Shaping a nanobody interface against a STAS domain

The target was a STAS domain-containing protein from Rhodobacterales, of which the sequence used here may represent a single domain. Its binding site combined helices and adjoining loops into a largely hydrophobic surface with acidic residues alongside.

Target sequence: MTRHVPLHDRLDHRSAPALLEALRAGAGDDLVLDAADVRHLGALPLQILLSAAKTRAASGRSTRLVNASDACLEMLDLFGFTPDTLTRPETWT

Starting nanobody sequence: QVQLVESGGGLVQPGGSLRLSCAASGRLSSIGPVNWVRQPPGKGLEWVSGISSSGRLTTYADSVEGRFTIIRDNDKKMVYLQMTSLKTEDTAVYYCAKGMGLGGRGSGHYEGQGTQVTVSS

Modelled complex:
């Protein structure tokens, strides 16, 4: 089963509780994070996404990040990630 | 590989100011994206601020926004953290790093000794 989660345009500390709830609701499923609307990505929401990907990988589930704009890619790069490495905990060192 | 070296820490009173420096060593033409993280006494690492390679994108933890400013000087291959309105809870060892570097997760790397900031009256 695959759960598709559209990410909010501004992912910051205020939106973090809603993001966490959305990711917990489908914890048994493969995950597709849709970043089409993302204009801002803060450190706390990023840590929540990392945790969600790690949890899925631990149970043999996959996570993907799709539709990231150039702005979103630059925010990920600032923190040391690409869409691929963000969602593949085996690549974290 | 790039080694980042921190400096500029010290003892300062609450409400005071301090500027930390992060210098790249080696032959690189630029530092790339840089983050500041800190470790308060007896606590884990806490992300503080980040800046993109161009300097166009800056980000801050809520606890420091409005008080700290991250600045880069690509000509000097330096990144600075300008701290103002310092509080006792800002006391920590500060590290600059590539990536977030928190809790061993993600792709963050730091190798410096850090620089101690102590805010005490």

All structures and outcomes described here were computed by a predictive model, not measured. Residues are numbered sequentially along each chain, without an antibody numbering scheme.

In the starting model, the binder's CDR1 and CDR2 loops met the target helix bearing Glu74, Met75, Asp77 and Leu78, where binder Arg56 formed a salt bridge with Glu74. Framework Trp47 and CDR3 Met100 both lay against target Ala43 and Phe79. A script chose the swaps, and each variant was made from and compared with the running best, initially this design.

The first variant, Gly99Ile/Ser107Val, replaced a CDR3 glycine that grazed target Leu78, Phe79 and Gly80, and a framework serine with no lasting contact. Predicted binding was essentially unchanged, and the starting design was kept. Ile99 packed against target Gly80 and Phe81, while Val107 remained unengaged. The pose shifted, bringing binder Ser52 and Ser53 onto target Leu78 and Asp77 but separating binder Asp62 from target His13, so gains and losses may have cancelled.

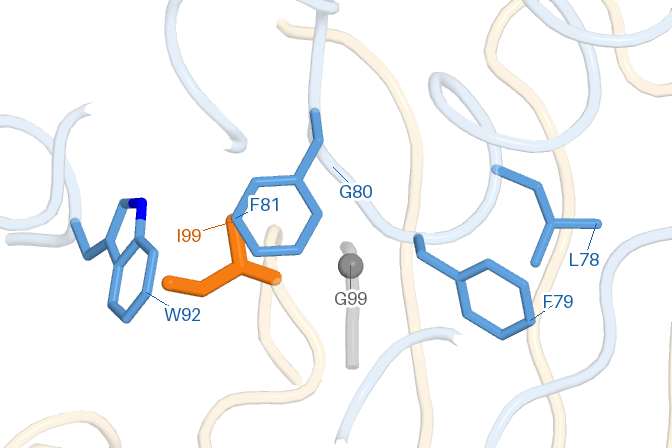
Gly99Ile near target Leu78 to Phe81 and Trp92, with the old side chain gray, the new one orange and target residues blue. The close-ups each come from a single predicted structure, whose polar contacts are dashed; the text counts only contacts that most of the models share.

Pro33Ala/Gly101Pro altered a CDR1 proline resting on target Asp77 and Leu78, and a CDR3 glycine without a regular partner. Predicted binding was weaker. The variant could not be placed reliably, leaving it unclear whether lost packing or altered backbone flexibility was responsible.

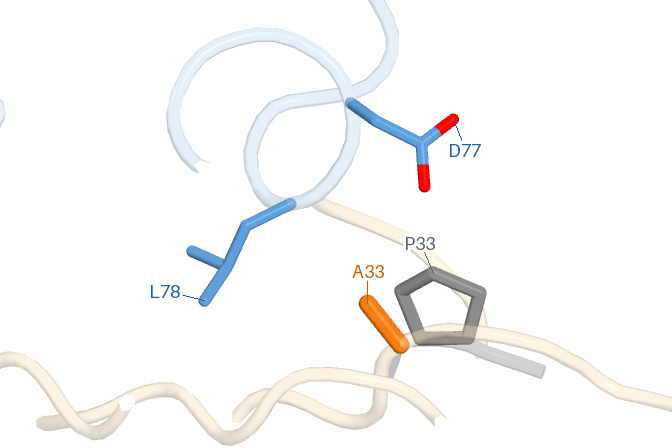
Pro33Ala beside target Asp77 and Leu78.

In Leu57Ile/Met100Phe, the original leucine touched target Glu74, Met75 and Leu78. The methionine touched target Ala43, Leu46, Gln47 and Phe79, and shared a backbone hydrogen bond with Phe79. The swaps weakened predicted binding, and no dependable pose emerged. Both preserved hydrophobicity, which suggested that side-chain shape mattered at one or both positions.

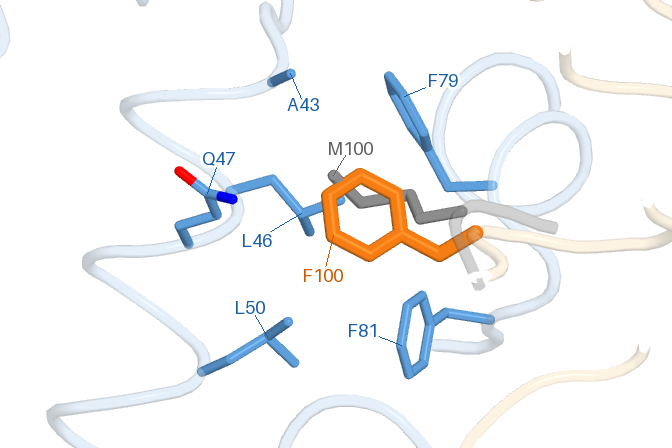
Met100Phe among target Ala43, Leu46, Gln47, Leu50, Phe79 and Phe81.

Leu57Tyr/Gly103Leu changed the same leucine, on target Glu74, Met75 and Leu78, together with a CDR3 glycine that had no persistent contact. Predicted binding was stronger, and this variant became the running best. Tyr57 lay against target Ala71, Glu74 and Met75, and Leu103 brushed target Leu50 and Phe81, although binder Met100 no longer packed against target Gln47. The broad aromatic ring may have covered the helix better, or the added leucine may have helped; the two were not separated.

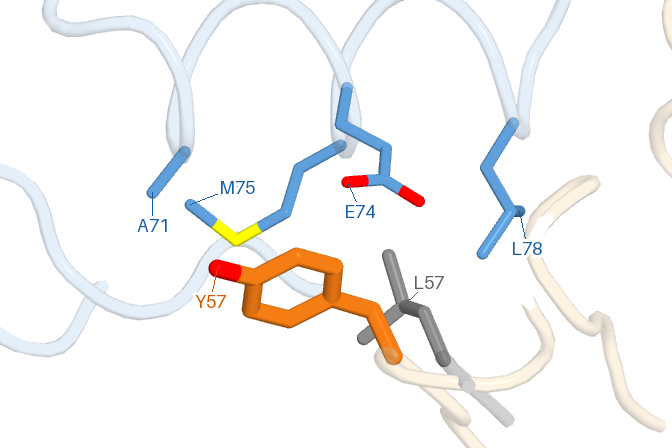
Leu57Tyr beside target Ala71, Glu74, Met75 and Leu78.

Asn35Phe/Ser52Val replaced two polar residues. In the running best, Asn35 hydrogen-bonded to the backbone of target Leu78, and Ser52 both touched and hydrogen-bonded to target Glu74. Binding was predicted to be much weaker, with no trustworthy pose. Neither new side chain could supply those hydrogen bonds, a plausible cause of the loss.

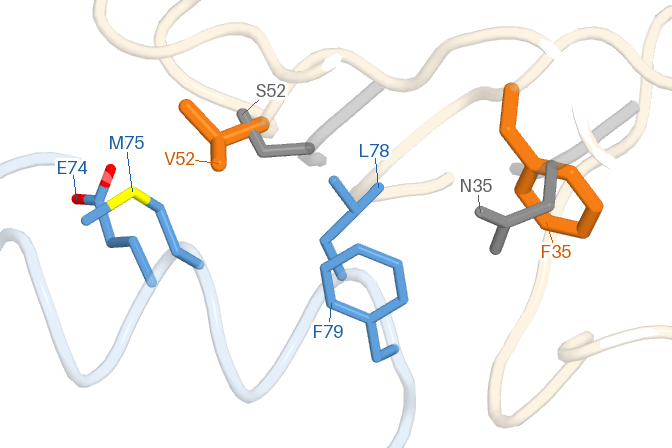
Ser52Val and Asn35Phe with target Glu74, Met75, Leu78 and Phe79.

Pro33Ala/Tyr57Leu exchanged the proline on target Asp77 and Leu78 and the tyrosine on target Ala71, Glu74 and Met75. Predicted binding was far weaker, and the binder's placement became uncertain. Leu57 had supported a defined pose in the starting design, so suspicion fell partly on Ala33.

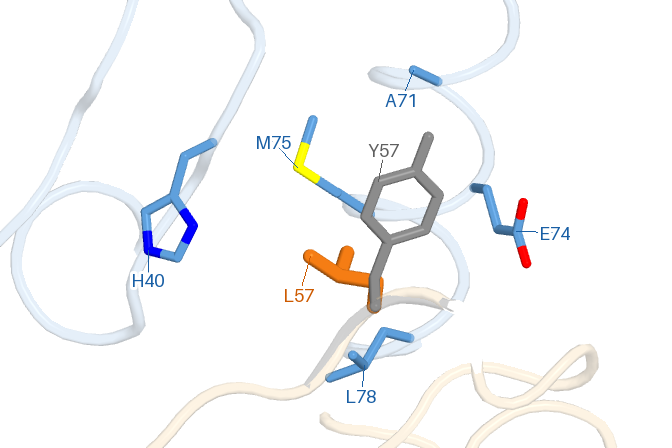
Tyr57Leu, laid onto the earlier design's pose, near target His40, Ala71, Glu74, Met75 and Leu78.

Pro33Ala/Tyr57Ile changed the same two residues, which together spanned the target helix from Ala71 to Leu78. This too gave much weaker predicted binding and no settled pose. Neither aliphatic residue at position 57 worked alongside Ala33, perhaps because both pairs left the helix less well covered.

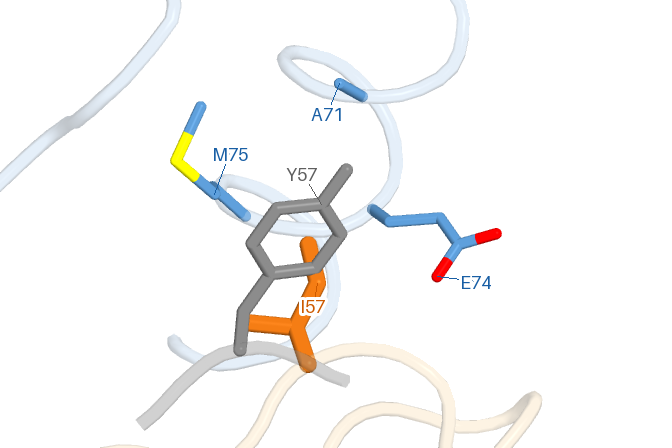
Tyr57Ile with target Ala71, Glu74 and Met75.

Tyr57Leu/Met100Phe replaced the tyrosine on target Ala71, Glu74 and Met75, and the methionine, which now touched target Phe81 while keeping its backbone bond to Phe79. Predicted binding weakened. Leu57 resumed its original contacts, and Phe100 retained the backbone bond while packing against target Ala43, Leu46, Gln47, Leu50 and Phe79. However, binder Ser52 and Ser54 lost their hydrogen bonds to target Glu74. The wider hydrophobic contact apparently did not make up for the changes around CDR2.

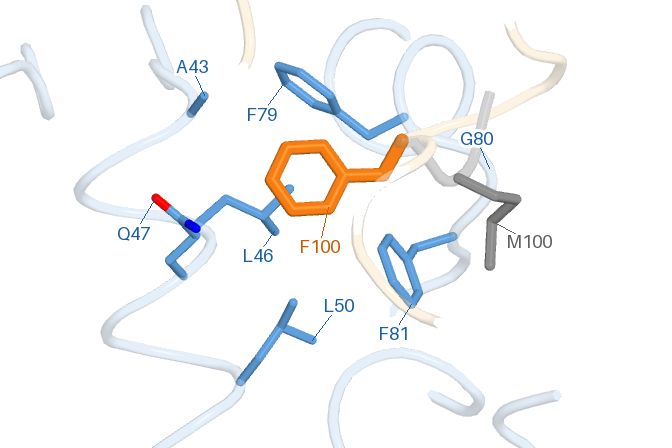
Met100Phe with target Ala43, Leu46, Gln47, Leu50 and Phe79 to Phe81.

Thr59Ser/Gly99Ile involved a CDR2 threonine packed against target Leu78 and Phe79, and the glycine that skimmed the same pair. The result was weaker predicted binding, without a reliable pose. Since Ile99 had been tolerated in an earlier background, the loss of the threonine's methyl group may have contributed.

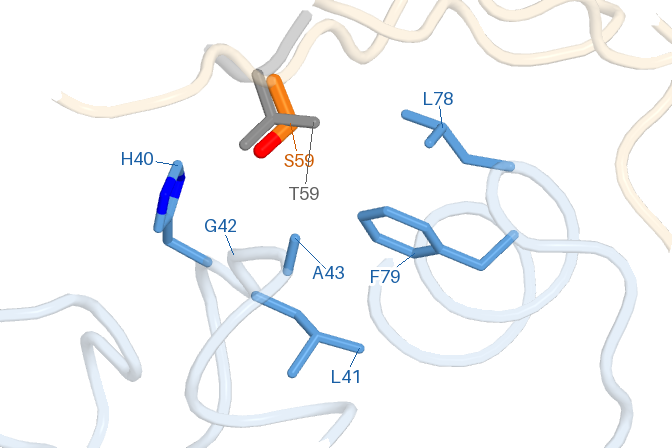
Thr59Ser near target His40 to Ala43, Leu78 and Phe79.

Met100Val/Arg105Leu changed the methionine at target Phe79 and Phe81 and a framework arginine lying on target Trp92. Predicted binding stayed about level, so the swaps were not carried forward. Val100 touched target Phe79 without the backbone hydrogen bond, and Leu105 made only glancing contact with target Gln47 and Leu50. Neither original side chain therefore seemed indispensable.

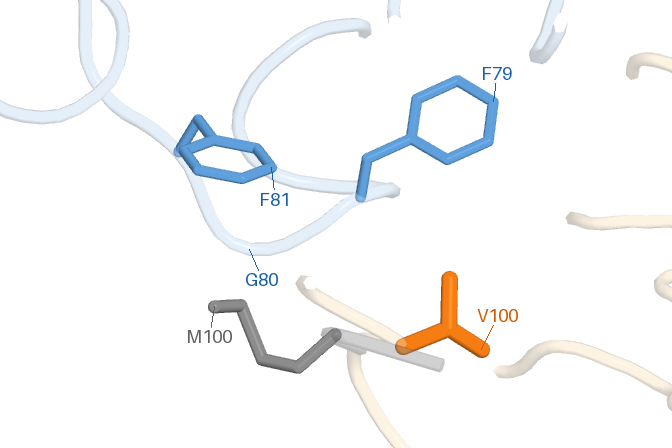
Met100Val beside target Phe79, Gly80 and Phe81.

Gly99Gln/Met100Glu altered neighbouring CDR3 residues, the glycine lightly touching target Leu78 and Phe79 and the methionine engaging Phe79 and Phe81. Predicted binding became much weaker, and no clear pose was found. Burying a carboxylate beside phenylalanines and backbone carbonyls would probably be costly, although the glutamine could also have interfered.

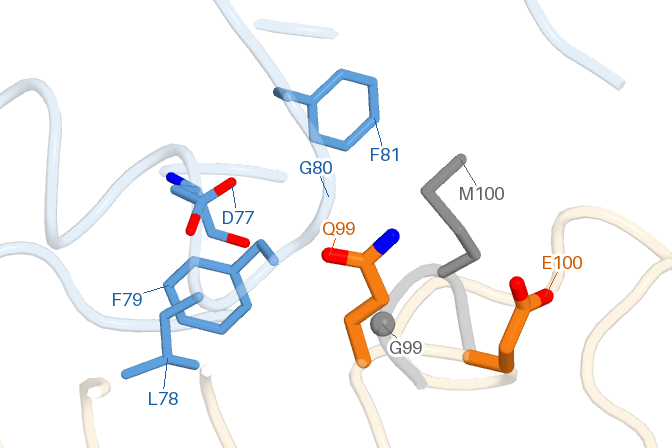
Gly99Gln and Met100Glu with target Asp77 to Phe81.

Ser52Tyr/Ser54Gly replaced both serines that hydrogen-bonded to target Glu74. Much weaker binding was predicted, and the complex had no well-defined arrangement. Glycine lacks a hydroxyl, and tyrosine holds its own far from the backbone, so the close fit around the carboxylate was probably lost.

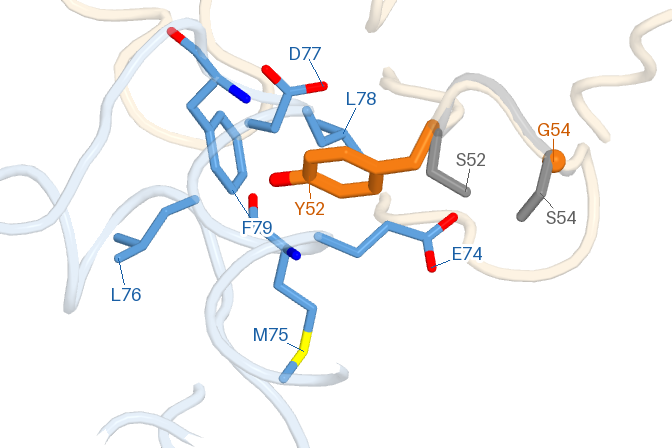
Ser52Tyr and Ser54Gly, laid onto the earlier design's pose, with target Glu74 to Phe79.

Thr59Pro/Gly99His returned to the threonine on target Leu78 and Phe79 and the glycine just reaching them. Predicted binding was weaker. Pro59 kept only Leu78, and His99 met target Gly80. The pose shifted, adding contacts with target Asp77 and Leu78 but taking binder Trp47 off target Ala43 and Phe79, and binder Tyr57 off target Ala71. That lost packing may have outweighed the gains.

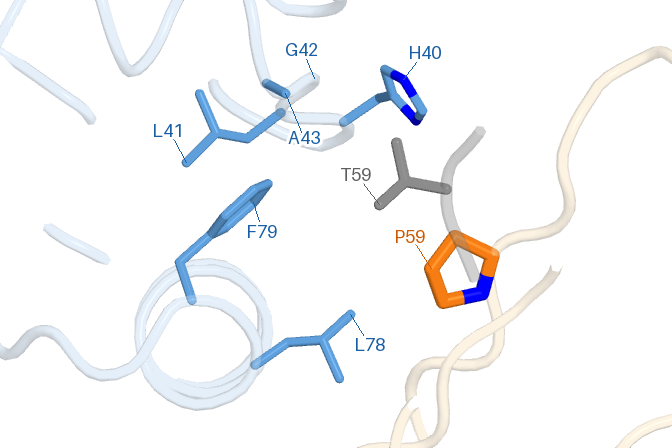
Thr59Pro near target His40 to Ala43, Leu78 and Phe79.

In Ile51Ala/Tyr57Trp, the isoleucine had only marginal contact with target Leu78, while the tyrosine covered target Ala71, Glu74 and Met75. The pair made predicted binding far weaker and left the pose unresolved. Tryptophan may have been too bulky, or shortening Ile51 may have removed internal support for CDR2.

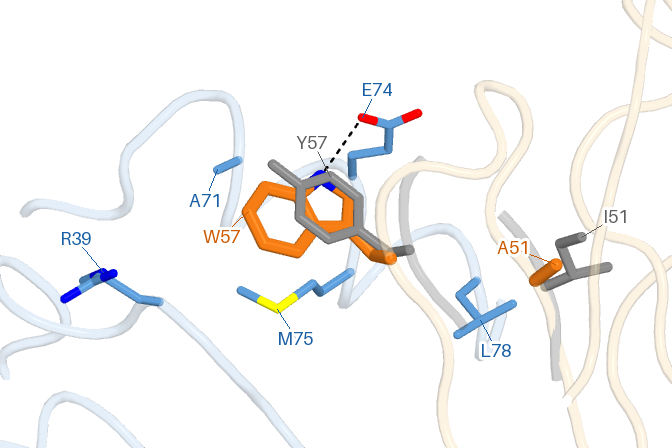
Tyr57Trp and Ile51Ala with target Arg39, Ala71, Glu74, Met75 and Leu78.

Pro33Val/Arg105Gly exchanged the proline on target Asp77 and Leu78 and the arginine on target Trp92. Predicted binding was again much weaker, with no credible placement. Arg105 had already proved replaceable, which pointed towards the proline, although a glycine at 105 could have loosened the backbone.

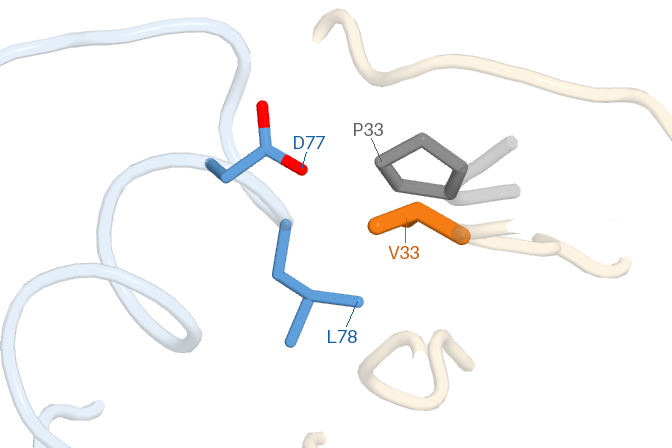
Pro33Val beside target Asp77 and Leu78.

Met100Lys/Gly101Pro replaced the methionine, backbone-bonded to target Phe79 and resting on Phe81, and the unengaged glycine next to it. Predicted binding was much stronger, making this the running best. Lys100 hydrogen-bonded to the backbone of target Gly80 and packed against Gly80 and Phe81, while Pro101 settled onto target Phe79. Binder Leu102 gained contact with target Gln47, and Leu103 packed against target Phe81 and Trp92. Lysine offers a methionine-like stem with a hydrogen-bond donor at its tip, and proline may have held the loop in a favourable shape. Neither could be credited alone, and Pro101 had earlier appeared, with Ala33, in a variant predicted to bind more weakly.

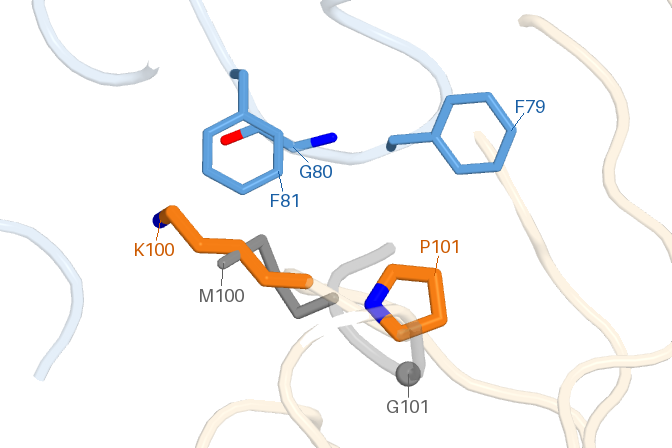
Met100Lys and Gly101Pro with target Phe79, Gly80 and Phe81.

Asn35Leu/Ser107His changed the asparagine bonded to the backbone of target Leu78 and a serine that now grazed target Trp92 and Thr93. Predicted binding weakened sharply. Leu35 touched Leu78 without the hydrogen bond, and binder Pro101 lost its packing on target Phe79. New bonds from binder His107 and Ser54 to the target backbone, at Trp92 and Glu74 respectively, apparently could not compensate.

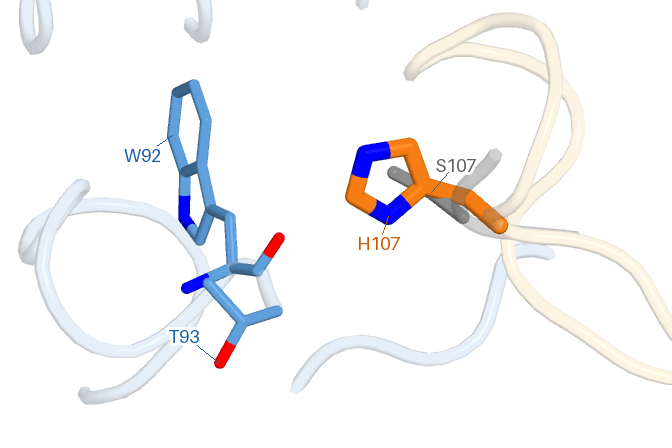
Ser107His beside target Trp92 and Thr93.

Ser52Ala/Ser54Arg again replaced the serines hydrogen-bonded to target Glu74. The variant was predicted to bind much more weakly. Ala52 still touched Glu74, but Arg54 found no stable partner despite its complementary charge. This suggested that well-placed hydroxyls mattered more than extra positive charge nearby.

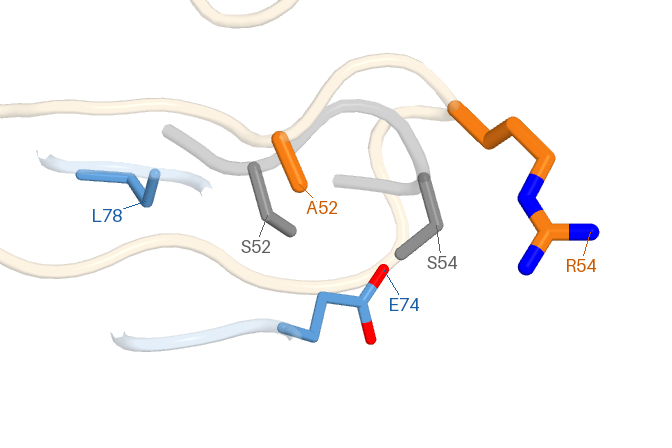
Ser52Ala and Ser54Arg with target Glu74 and Leu78.

Pro33Lys/Ser52Asp altered the proline on target Asp77 and Leu78 and the serine bonded to target Glu74. Far weaker predicted binding followed, with no convincing pose. Asp52 would probably repel Glu74, and any attraction between Lys33 and target Asp77 seemed insufficient to offset the changes.

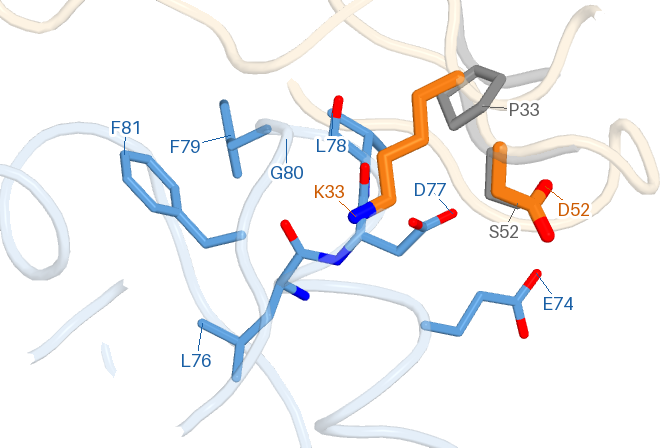
Pro33Lys and Ser52Asp, laid onto the earlier design's pose, with target Glu74 and Leu76 to Phe81.

The best design overall carried Leu57Tyr/Met100Lys/Gly101Pro/Gly103Leu. Its predicted binding was much stronger than that of the starting nanobody, although confidence in the modelled interface was only moderate.

Final sequence: QVQLVESGGGLVQPGGSLRLSCAASGRLSSIGPVNWVRQPPGKGLEWVSGISSSGRYTTYADSVEGRFTIIRDNDKKMVYLQMTSLKTEDTAVYYCAKGKPLLGRGSGHYEGQGTQVTVSS

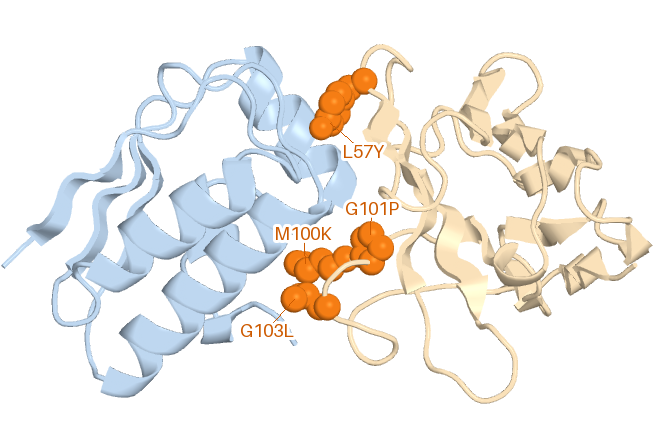
The whole final complex, with the target pale blue, the binder pale orange and side chains that differ from the start as orange spheres.

Overall, the predictions favoured a binder that enclosed target Leu78 and Phe79 and made precise hydrogen bonds around them. Binder Pro33, Trp47 and Thr59 supplied packing, Asn35 bonded to the backbone of target Leu78, and the small hydroxyl side chains of Ser52 and Ser54 joined Arg56 around target Glu74. Tyrosine was the preferred residue at binder position 57, where it ultimately touched target Met75 and Leu78 and hydrogen-bonded to the backbone of target Leu41. In CDR3, the favoured combination was a long hydrogen-bond donor at 100, proline at 101 and leucines at 102 and 103, reaching from the target helix at Ala43 to Gln47 across to Phe81 and Trp92.

The predictions disfavoured variants that replaced binder Pro33 or Thr59, removed the hydrogen bonds at 35, 52 and 54, put aliphatic residues or tryptophan in place of Tyr57, or introduced acids at 52 or 100. Additional contacts did not help when established ones were lost. Because the swaps came in pairs, these preferences were best supported where several variants agreed, as at binder Pro33, Asn35 and Ser52.